Reading the interface between a minibinder and a SitI3 family protein

The target is a SitI3 family protein, or possibly one domain of it, from an unclassified Lentzea. The binder is a helical miniprotein of 64 residues.

Target sequence: MALSYSLDIATTLPADQVARRLPVLPGDPEVTLGQLLEGVAVAEGTWVRVGPAKPRPWSVVESDLGFAPTVWVVFRLSKENDITRQLDAVVRRTVEVLDQVPGDAVLHFDYEVVWLVRRGGELSLNDRDDIWTPARLASVGQRPHRRGTPSFS

Starting binder: DLDPVRTMTLSELRRFMARQYDPDNLAGFADLIARAIRVLGDDAPDAVAMLREYYRVAEEDVAQ

Structure prediction before any mutation:
Amino acid sequence: MALSYSLDIATTLPADQVARRLPVLPGDPEVTLGQLLEGVAVAEGTWVRVGPAKPRPWSVVESDLGFAPTVWVVFRLSKENDITRQLDAVVRRTVEVLDQVPGDAVLHFDYEVVWLVRRGGELSLNDRDDIWTPARLASVGQRPHRRGTPSFS
Amino acid sequence: DLDPVRTMTLSELRRFMARQYDPDNLAGFADLIARAIRVLGDDAPDAVAMLREYYRVAEEDVAQ
Repeated sequence: MALSYSLDIATTLPADQVARRLPVLPGDPEVTLGQLLEGVAVAEGTWVRVGPAKPRPWSVVESDLGFAPTVWVVFRLSKENDITRQLDAVVRRTVEVLDQVPGDAVLHFDYEVVWLVRRGGELSLNDRDDIWTPARLASVGQRPHRRGTPSFS
Repeated sequence: DLDPVRTMTLSELRRFMARQYDPDNLAGFADLIARAIRVLGDDAPDAVAMLREYYRVAEEDVAQ
């Protein structure tokens, strides 16, 4: 029953450079680059890790969403703390890091639910309002976007 | 327990395998593929063919 969210990005930046661009949010401990590459708990105990992605035959982002990620950012939520606040932070970290890291991207829950896609510089948000609450839309702010995303098969 | 793989579509099986992949435990992932092939047996040739390709690639990752 792991609560795992992944931000997969097709970028020319290596994983350590994507990690350097992750925002520091209120309540985050001081973390090193090495900790982000090996996995580390940040605010609310959310576990974060950044790593390189390679094309693999089991990689459903490419087959179902049409681009090949080169870097992943995994968020594993702490069940001991508020899930809503952690997901609000995951969304904020996602939109802010995507400002600094160009390329096609997807934020998804465990290969089941697509939350956000960027394709050709255009941002699309899942059309469910229980996913895109007012707080999460506030984190998107004035960034242009559409509602509606493709799904995994 | 891998009994649920017996009733998965190819799409479901592919997503299931994507969820099981762990870059920190490549040997465990390869072993899981081998076990899924044994569970499926001769009755799911398309699924077994897909998993055999996954196994080949996963074993290459273990060797590196």

The site on the target includes a loop carrying R56, P57 and W58, the helical residue V60, R49 on a strand, the stretch from D110 to E112, and the chain end at S153. Every structure and outcome here is computed, not measured. Each mutant is compared with the working design, the best binder so far, which at first is the starting sequence.

1. The first mutant carries S11F and D24N. Binder S11 touches target S153, and D24, in a binder loop, forms a salt bridge with target R49. The pair is worth a look, because it is predicted to impair binding severely. The mutant has no reliable placement on the target. Asparagine lacks the charge for a salt bridge, but the bulky phenylalanine could also be responsible.

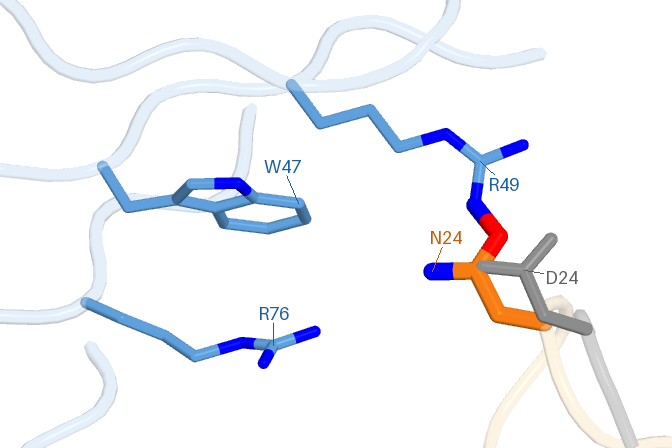
D24N near target W47, R49 and R76, with the old side chain gray, the new one orange and target residues blue. Only one of the repeated predictions is pictured each time, with dashes for its possible hydrogen bonds; some don't hold up in repeat predictions, and the text doesn't count them.

2. D24F and A58G alter the binder's partner for target R49 and a helix 4 alanine resting against target W58. Predicted binding deteriorates sharply. F24 still meets R49, but without charge pairing, while G58 only grazes the tryptophan. Binder R14 gains contacts, but binder Y54 loses its hydrogen bond. The missing charge and a helix loosened by glycine are both plausible costs.

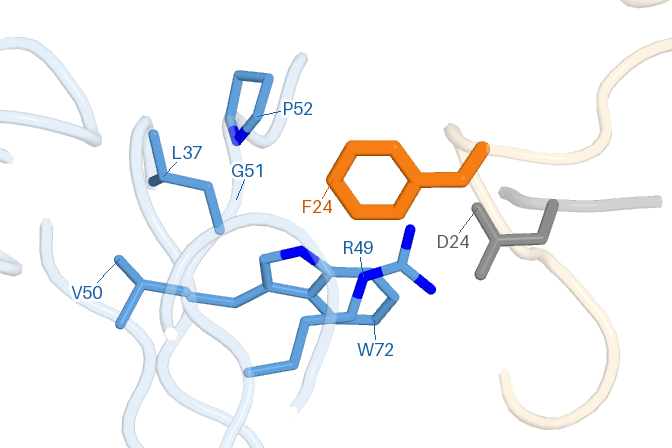
D24F beside target R49, P52 and W72.

3. Next come Y21E and Y54F. Binder Y21, in the loop, lies against target W58; binder Y54 covers target P57 and W58 and hydrogen-bonds to the proline's backbone. These edits are expected to raise affinity, and the mutant becomes the working design. E21 keeps touching W58, hydrogen-bonds to it and forms a salt bridge with target R56. F54 retains the ring contacts without the hydroxyl. The new polar pairing is the likelier benefit, though the edits are not separated.

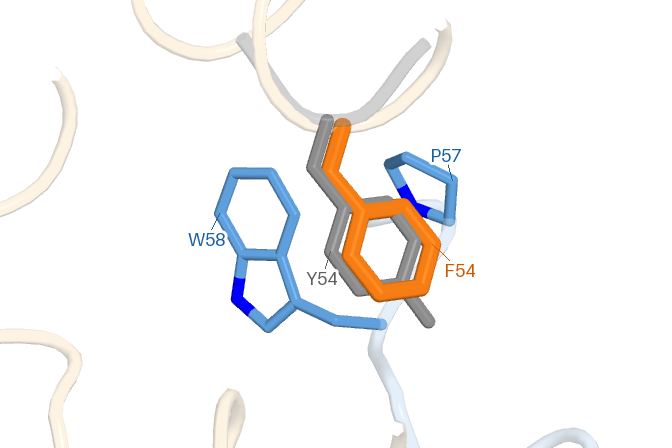
Y54F against target P57 and W58.

4. P23S changes a binder loop proline that brushes target R49 and W72, and F54Y restores the hydroxyl beside target P57 and W58. This mutant merits attention, because modelled binding is greatly impaired. S23 makes no lasting contact, and Y54 keeps the ring contacts without regaining its hydrogen bond. Binder R15 and A58 also lose contacts. Proline restricts the backbone, so its removal may unsettle the loop.

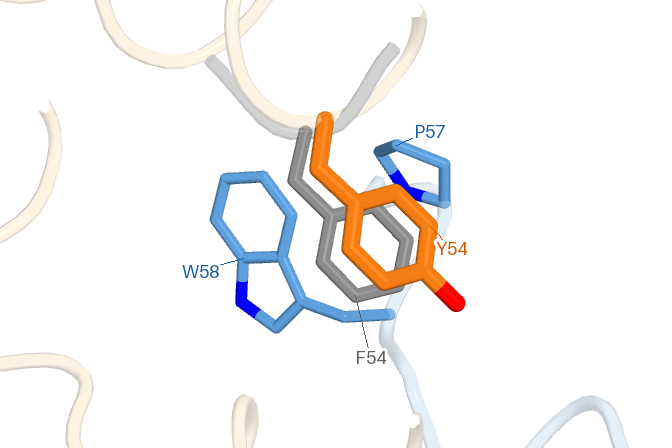
F54Y against target P57 and W58.

5. R19H and E53V replace a helix 2 arginine, which touches target D110 and pairs with target E112, and a glutamate lying against target P57. Computed binding deteriorates badly, and no dependable complex emerges. Histidine is shorter than arginine and mostly neutral, so it probably serves this acidic patch poorly; valine may also weaken helix 4.

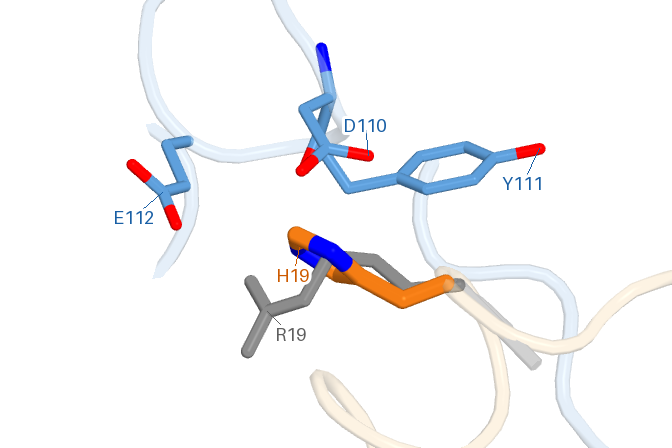
R19H overlaid on the working design's pose, near target D110, Y111 and E112.

6. R19N changes the same partner of target D110 and E112, while F54W enlarges the ring against target P57 and W58. The edits are expected to lower affinity greatly. N19 hydrogen-bonds to D110 and touches target Y111, but the salt bridge is gone. W54 keeps its neighbours, while binder R14 leaves target W58 and V60. A neutral hydrogen bond may be a poor substitute for charge pairing.

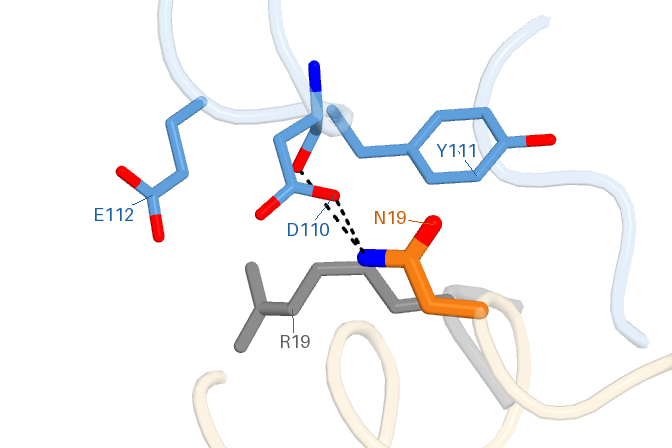
R19N beside target D110, Y111 and E112.

7. E21D shortens the binder acid that engages target R56 and W58, and P23A replaces the proline near target R49 and W72. The pair is instructive, because it is predicted to impair binding heavily. D21 preserves the glutamate's interactions, while A23 has no stable contact. Some new contacts form, but binder D24 loses R49 and binder F29 loses W58. This suggests a rearranged loop, again in a mutant lacking P23.

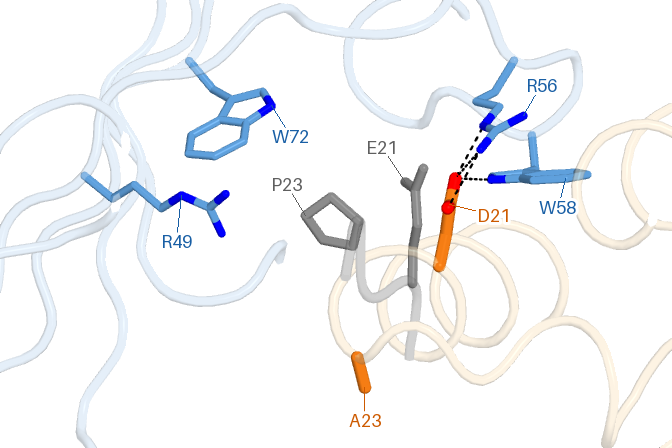
E21D and P23A with target R49, R56, W58 and W72.

8. R15D and R19H both fall in helix 2. Binder R15 touches target V60 and Y111 and hydrogen-bonds to the backbone of target S153; R19 pairs with target E112. Predicted binding deteriorates steeply, leaving the binder's position uncertain. Removing both arginines and adding an acid probably mismatches this negatively charged region.

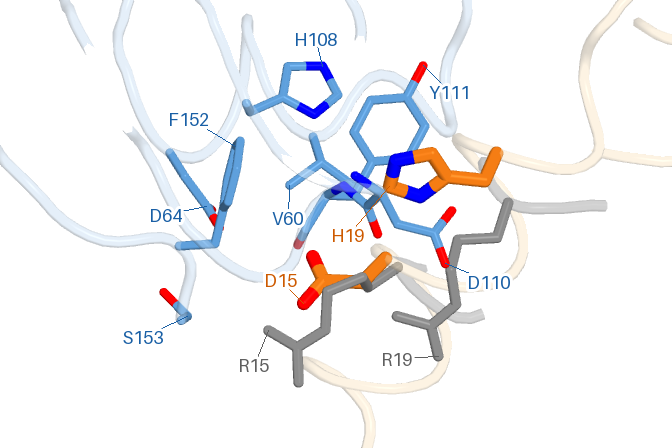
R15D and R19H overlaid on the working design's pose, near target V60, D110, Y111 and S153.

9. R14L replaces a binder arginine lying against target W58 and V60, and E21F replaces the partner of target R56 and W58. Affinity is expected to fall a long way. Both new side chains touch the same target residues as before, but F21 can form neither the salt bridge nor the hydrogen bond. Nonpolar contact alone seems insufficient, although the leucine may share the blame.

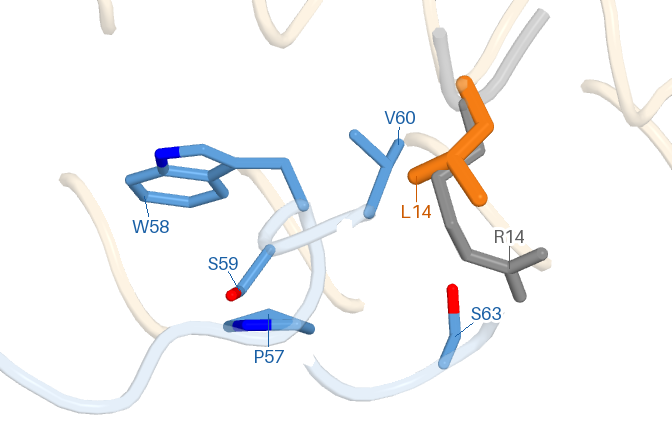
R14L beside target W58, V60 and S63.

10. R14K keeps a positive charge next to target W58 and V60, while R19E reverses the charge facing target D110 and E112. This combination deserves a look, because it severely impairs modelled binding. No trustworthy arrangement is found. Repulsion between E19 and the target's acids is the simplest inference, and the lysine's own effect stays unknown.

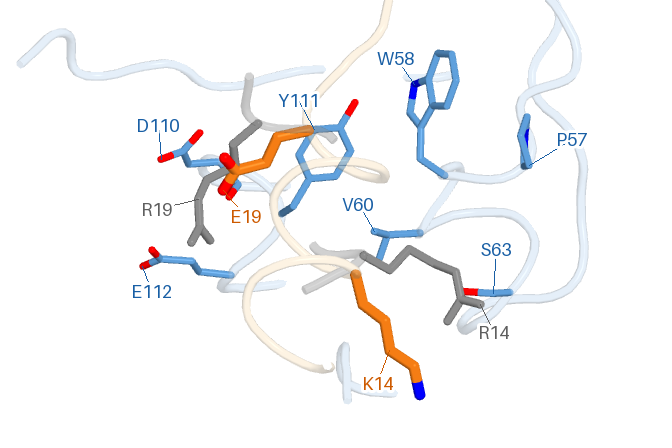
R14K and R19E overlaid on the working design's pose, near target W58, V60, D110 and E112.

11. R19K swaps the base facing target D110 and E112, and A58Y enlarges the binder alanine against target W58. Computed binding deteriorates greatly. K19 keeps the salt bridge to E112, but Y58 finds no lasting contact, and binder E53 leaves target P57. Tyrosine may be too large here, or lysine may not reproduce arginine's broader hydrogen-bonding geometry.

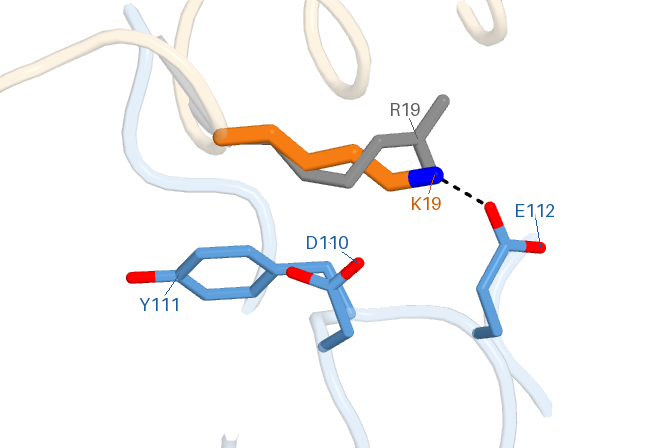
R19K beside target D110, Y111 and E112.

12. F29V shrinks a helix 3 residue touching target W58, and E53W enlarges the binder residue touching target P57. The edits are expected to lower affinity drastically. The mutant cannot be placed with confidence. Valine may leave a gap beside W58 or within the binder, while the added tryptophan may crowd the target loop.

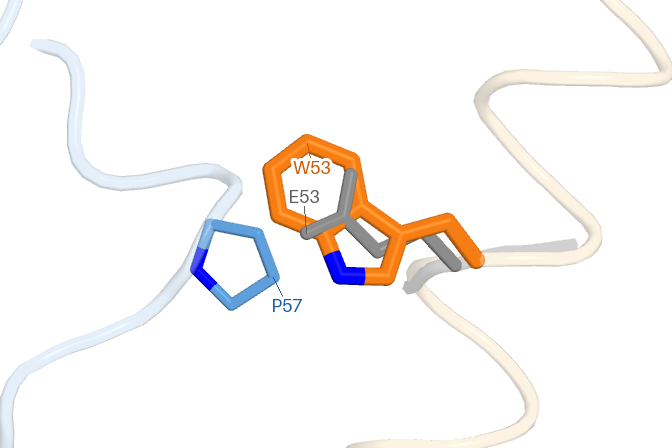
E53W beside target P57.

13. D24K reverses the binder charge paired with target R49, and F54V removes the ring against target P57 and W58. The pair is worth examining, because it is predicted to impair binding profoundly. No credible bound structure results. Lysine would be expected to repel R49, and valine offers less surface to the target's rings.

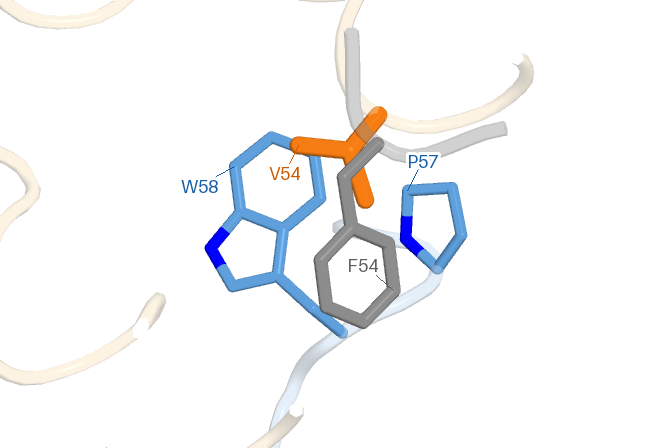
F54V near target P57 and W58.

14. E12Q, in helix 2, and L26P, in helix 3, change binder residues with no persistent target contact. Predicted binding improves, and this mutant becomes the working design. Neither new residue engages the target, and binder R15 loses target V60, so the contacts do not explain the gain. Proline might stabilize the turn into helix 3, or the loss of a negative charge might help.

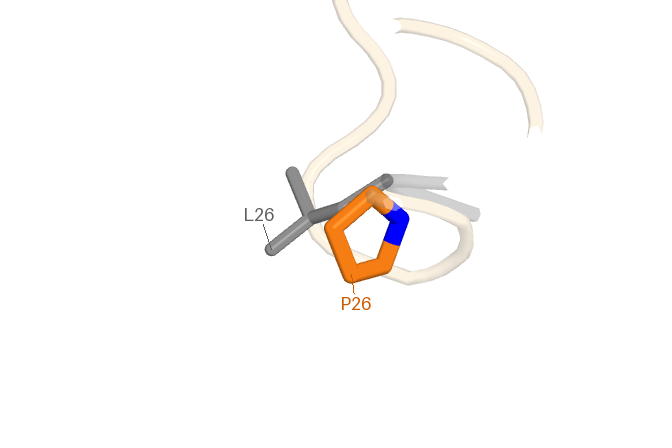
L26P, with no target residue close enough to be drawn.

15. Q12E restores the acid at a binder position out of contact with the target, and F54Y restores tyrosine against target P57 and W58. The edits are expected to leave affinity about intact, and the working design stays. E12 remains unengaged, and Y54 touches the same pair. Binder R15 regains target V60, while binder R14 and A58 lose contacts. Unless the edits cancel, both are tolerated, which points toward L26P in mutant 14 and P23S in mutant 4 as the influential changes.

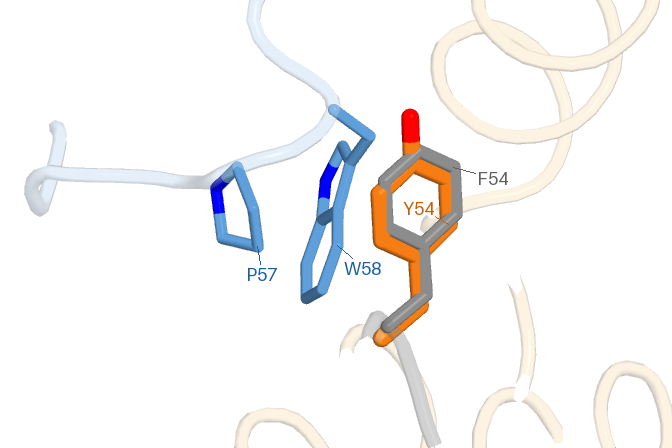
F54Y beside target P57 and W58.

16. D24Q neutralizes the binder's partner for target R49, and F54H puts a smaller, polar ring against target P57 and W58. This mutant repays study, because modelled binding is strongly impaired. Its placement is unreliable. Glutamine cannot form the salt bridge, and histidine probably suits this nonpolar surface less well.

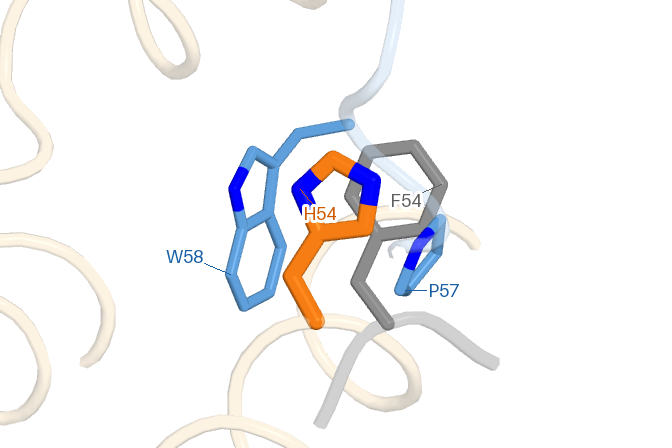
F54H near target P57 and W58.

17. R15E changes the binder arginine contacting target Y111 and the S153 backbone, and E21H changes the acid engaging target R56 and W58. Computed binding deteriorates sharply, with no convincing complex. Glutamate cannot donate arginine's hydrogen bond, and histidine offers R56 no negative charge; either loss could matter.

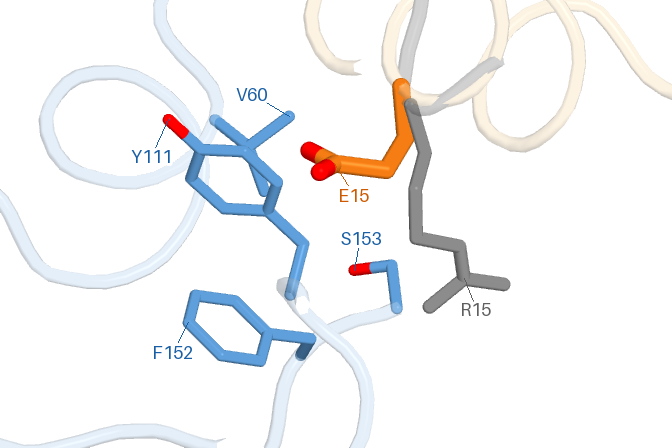
R15E overlaid on the working design's pose, near target V60, Y111, F152 and S153.

18. R15L and A18M change binder residues that both touch target Y111, with R15 also bonding to the backbone of target S153. Affinity is expected to drop greatly. L15 touches target V60 and Y111 but lacks the hydrogen bond, while M18 spreads across target W58, S59, V60 and Y111. The wider contact may represent crowding, or may simply fail to compensate for the arginine.

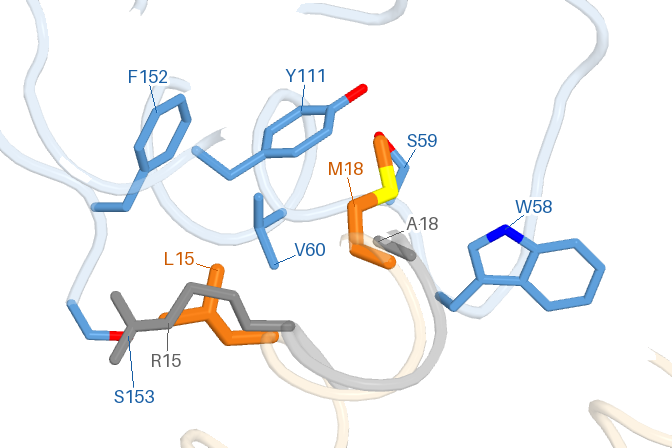
R15L and A18M among target W58, S59, V60, Y111 and S153.

19. E21V replaces the binder's partner for target R56 and W58, and D24E lengthens its partner for target R49. The pair is worth a look, because it is predicted to impair binding severely. V21 keeps only nonpolar contact with W58, and E24, though still acidic, no longer holds R49. Binder R19 also loses its hydrogen bond to the target D110 backbone. Side-chain length seems to matter alongside charge.

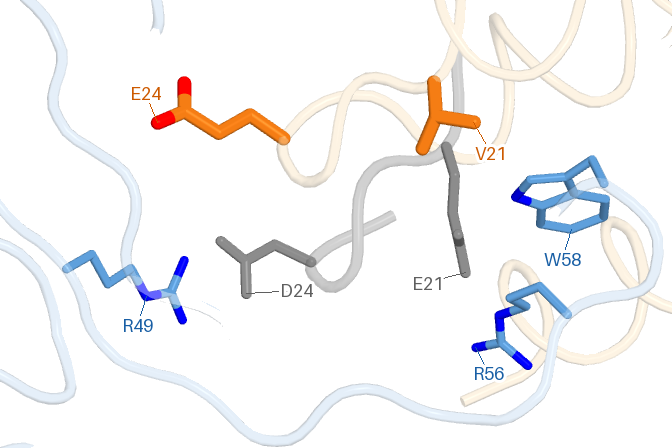
E21V and D24E with target R49, R56 and W58.

The best design overall is mutant 14, which carries E12Q, Y21E, L26P and Y54F. It is predicted to bind better than the start, with a confidently modelled interface.

Final binder: DLDPVRTMTLSQLRRFMARQEDPDNPAGFADLIARAIRVLGDDAPDAVAMLREFYRVAEEDVAQ

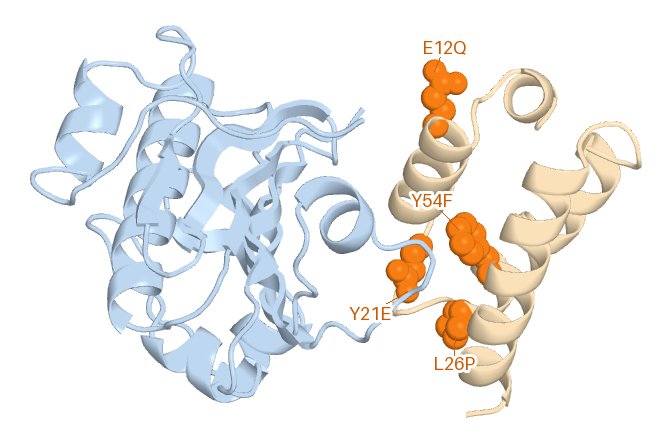
The whole final complex, with the target pale blue, the binder pale orange and side chains that differ from the start as orange spheres.

Because the edits come in pairs, preferences at single positions remain inferences. The predictions favor a binder that surrounds target P57 and W58 with closely fitting nonpolar side chains: phenylalanine at 29, phenylalanine or tyrosine at 54, valine at 57 and alanine at 58. Binder R14 flanks this patch and hydrogen-bonds to the P57 backbone.

Around that core, they favor complementary charges. Binder E21 pairs with target R56 and hydrogen-bonds to W58, binder D24 pairs with target R49, and binder D61 with target K54 and R56. On helix 2, R19 meets target D110 and E112, R15 reaches target Y111 and the S153 backbone, and a small A18 sits against Y111. Prolines at binder positions 23 and 26 appear useful, perhaps for shaping the loop. The predictions argue against neutralizing or reversing these charges, lengthening D24, enlarging the interface alanines or trading polar pairings for extra hydrophobic contact.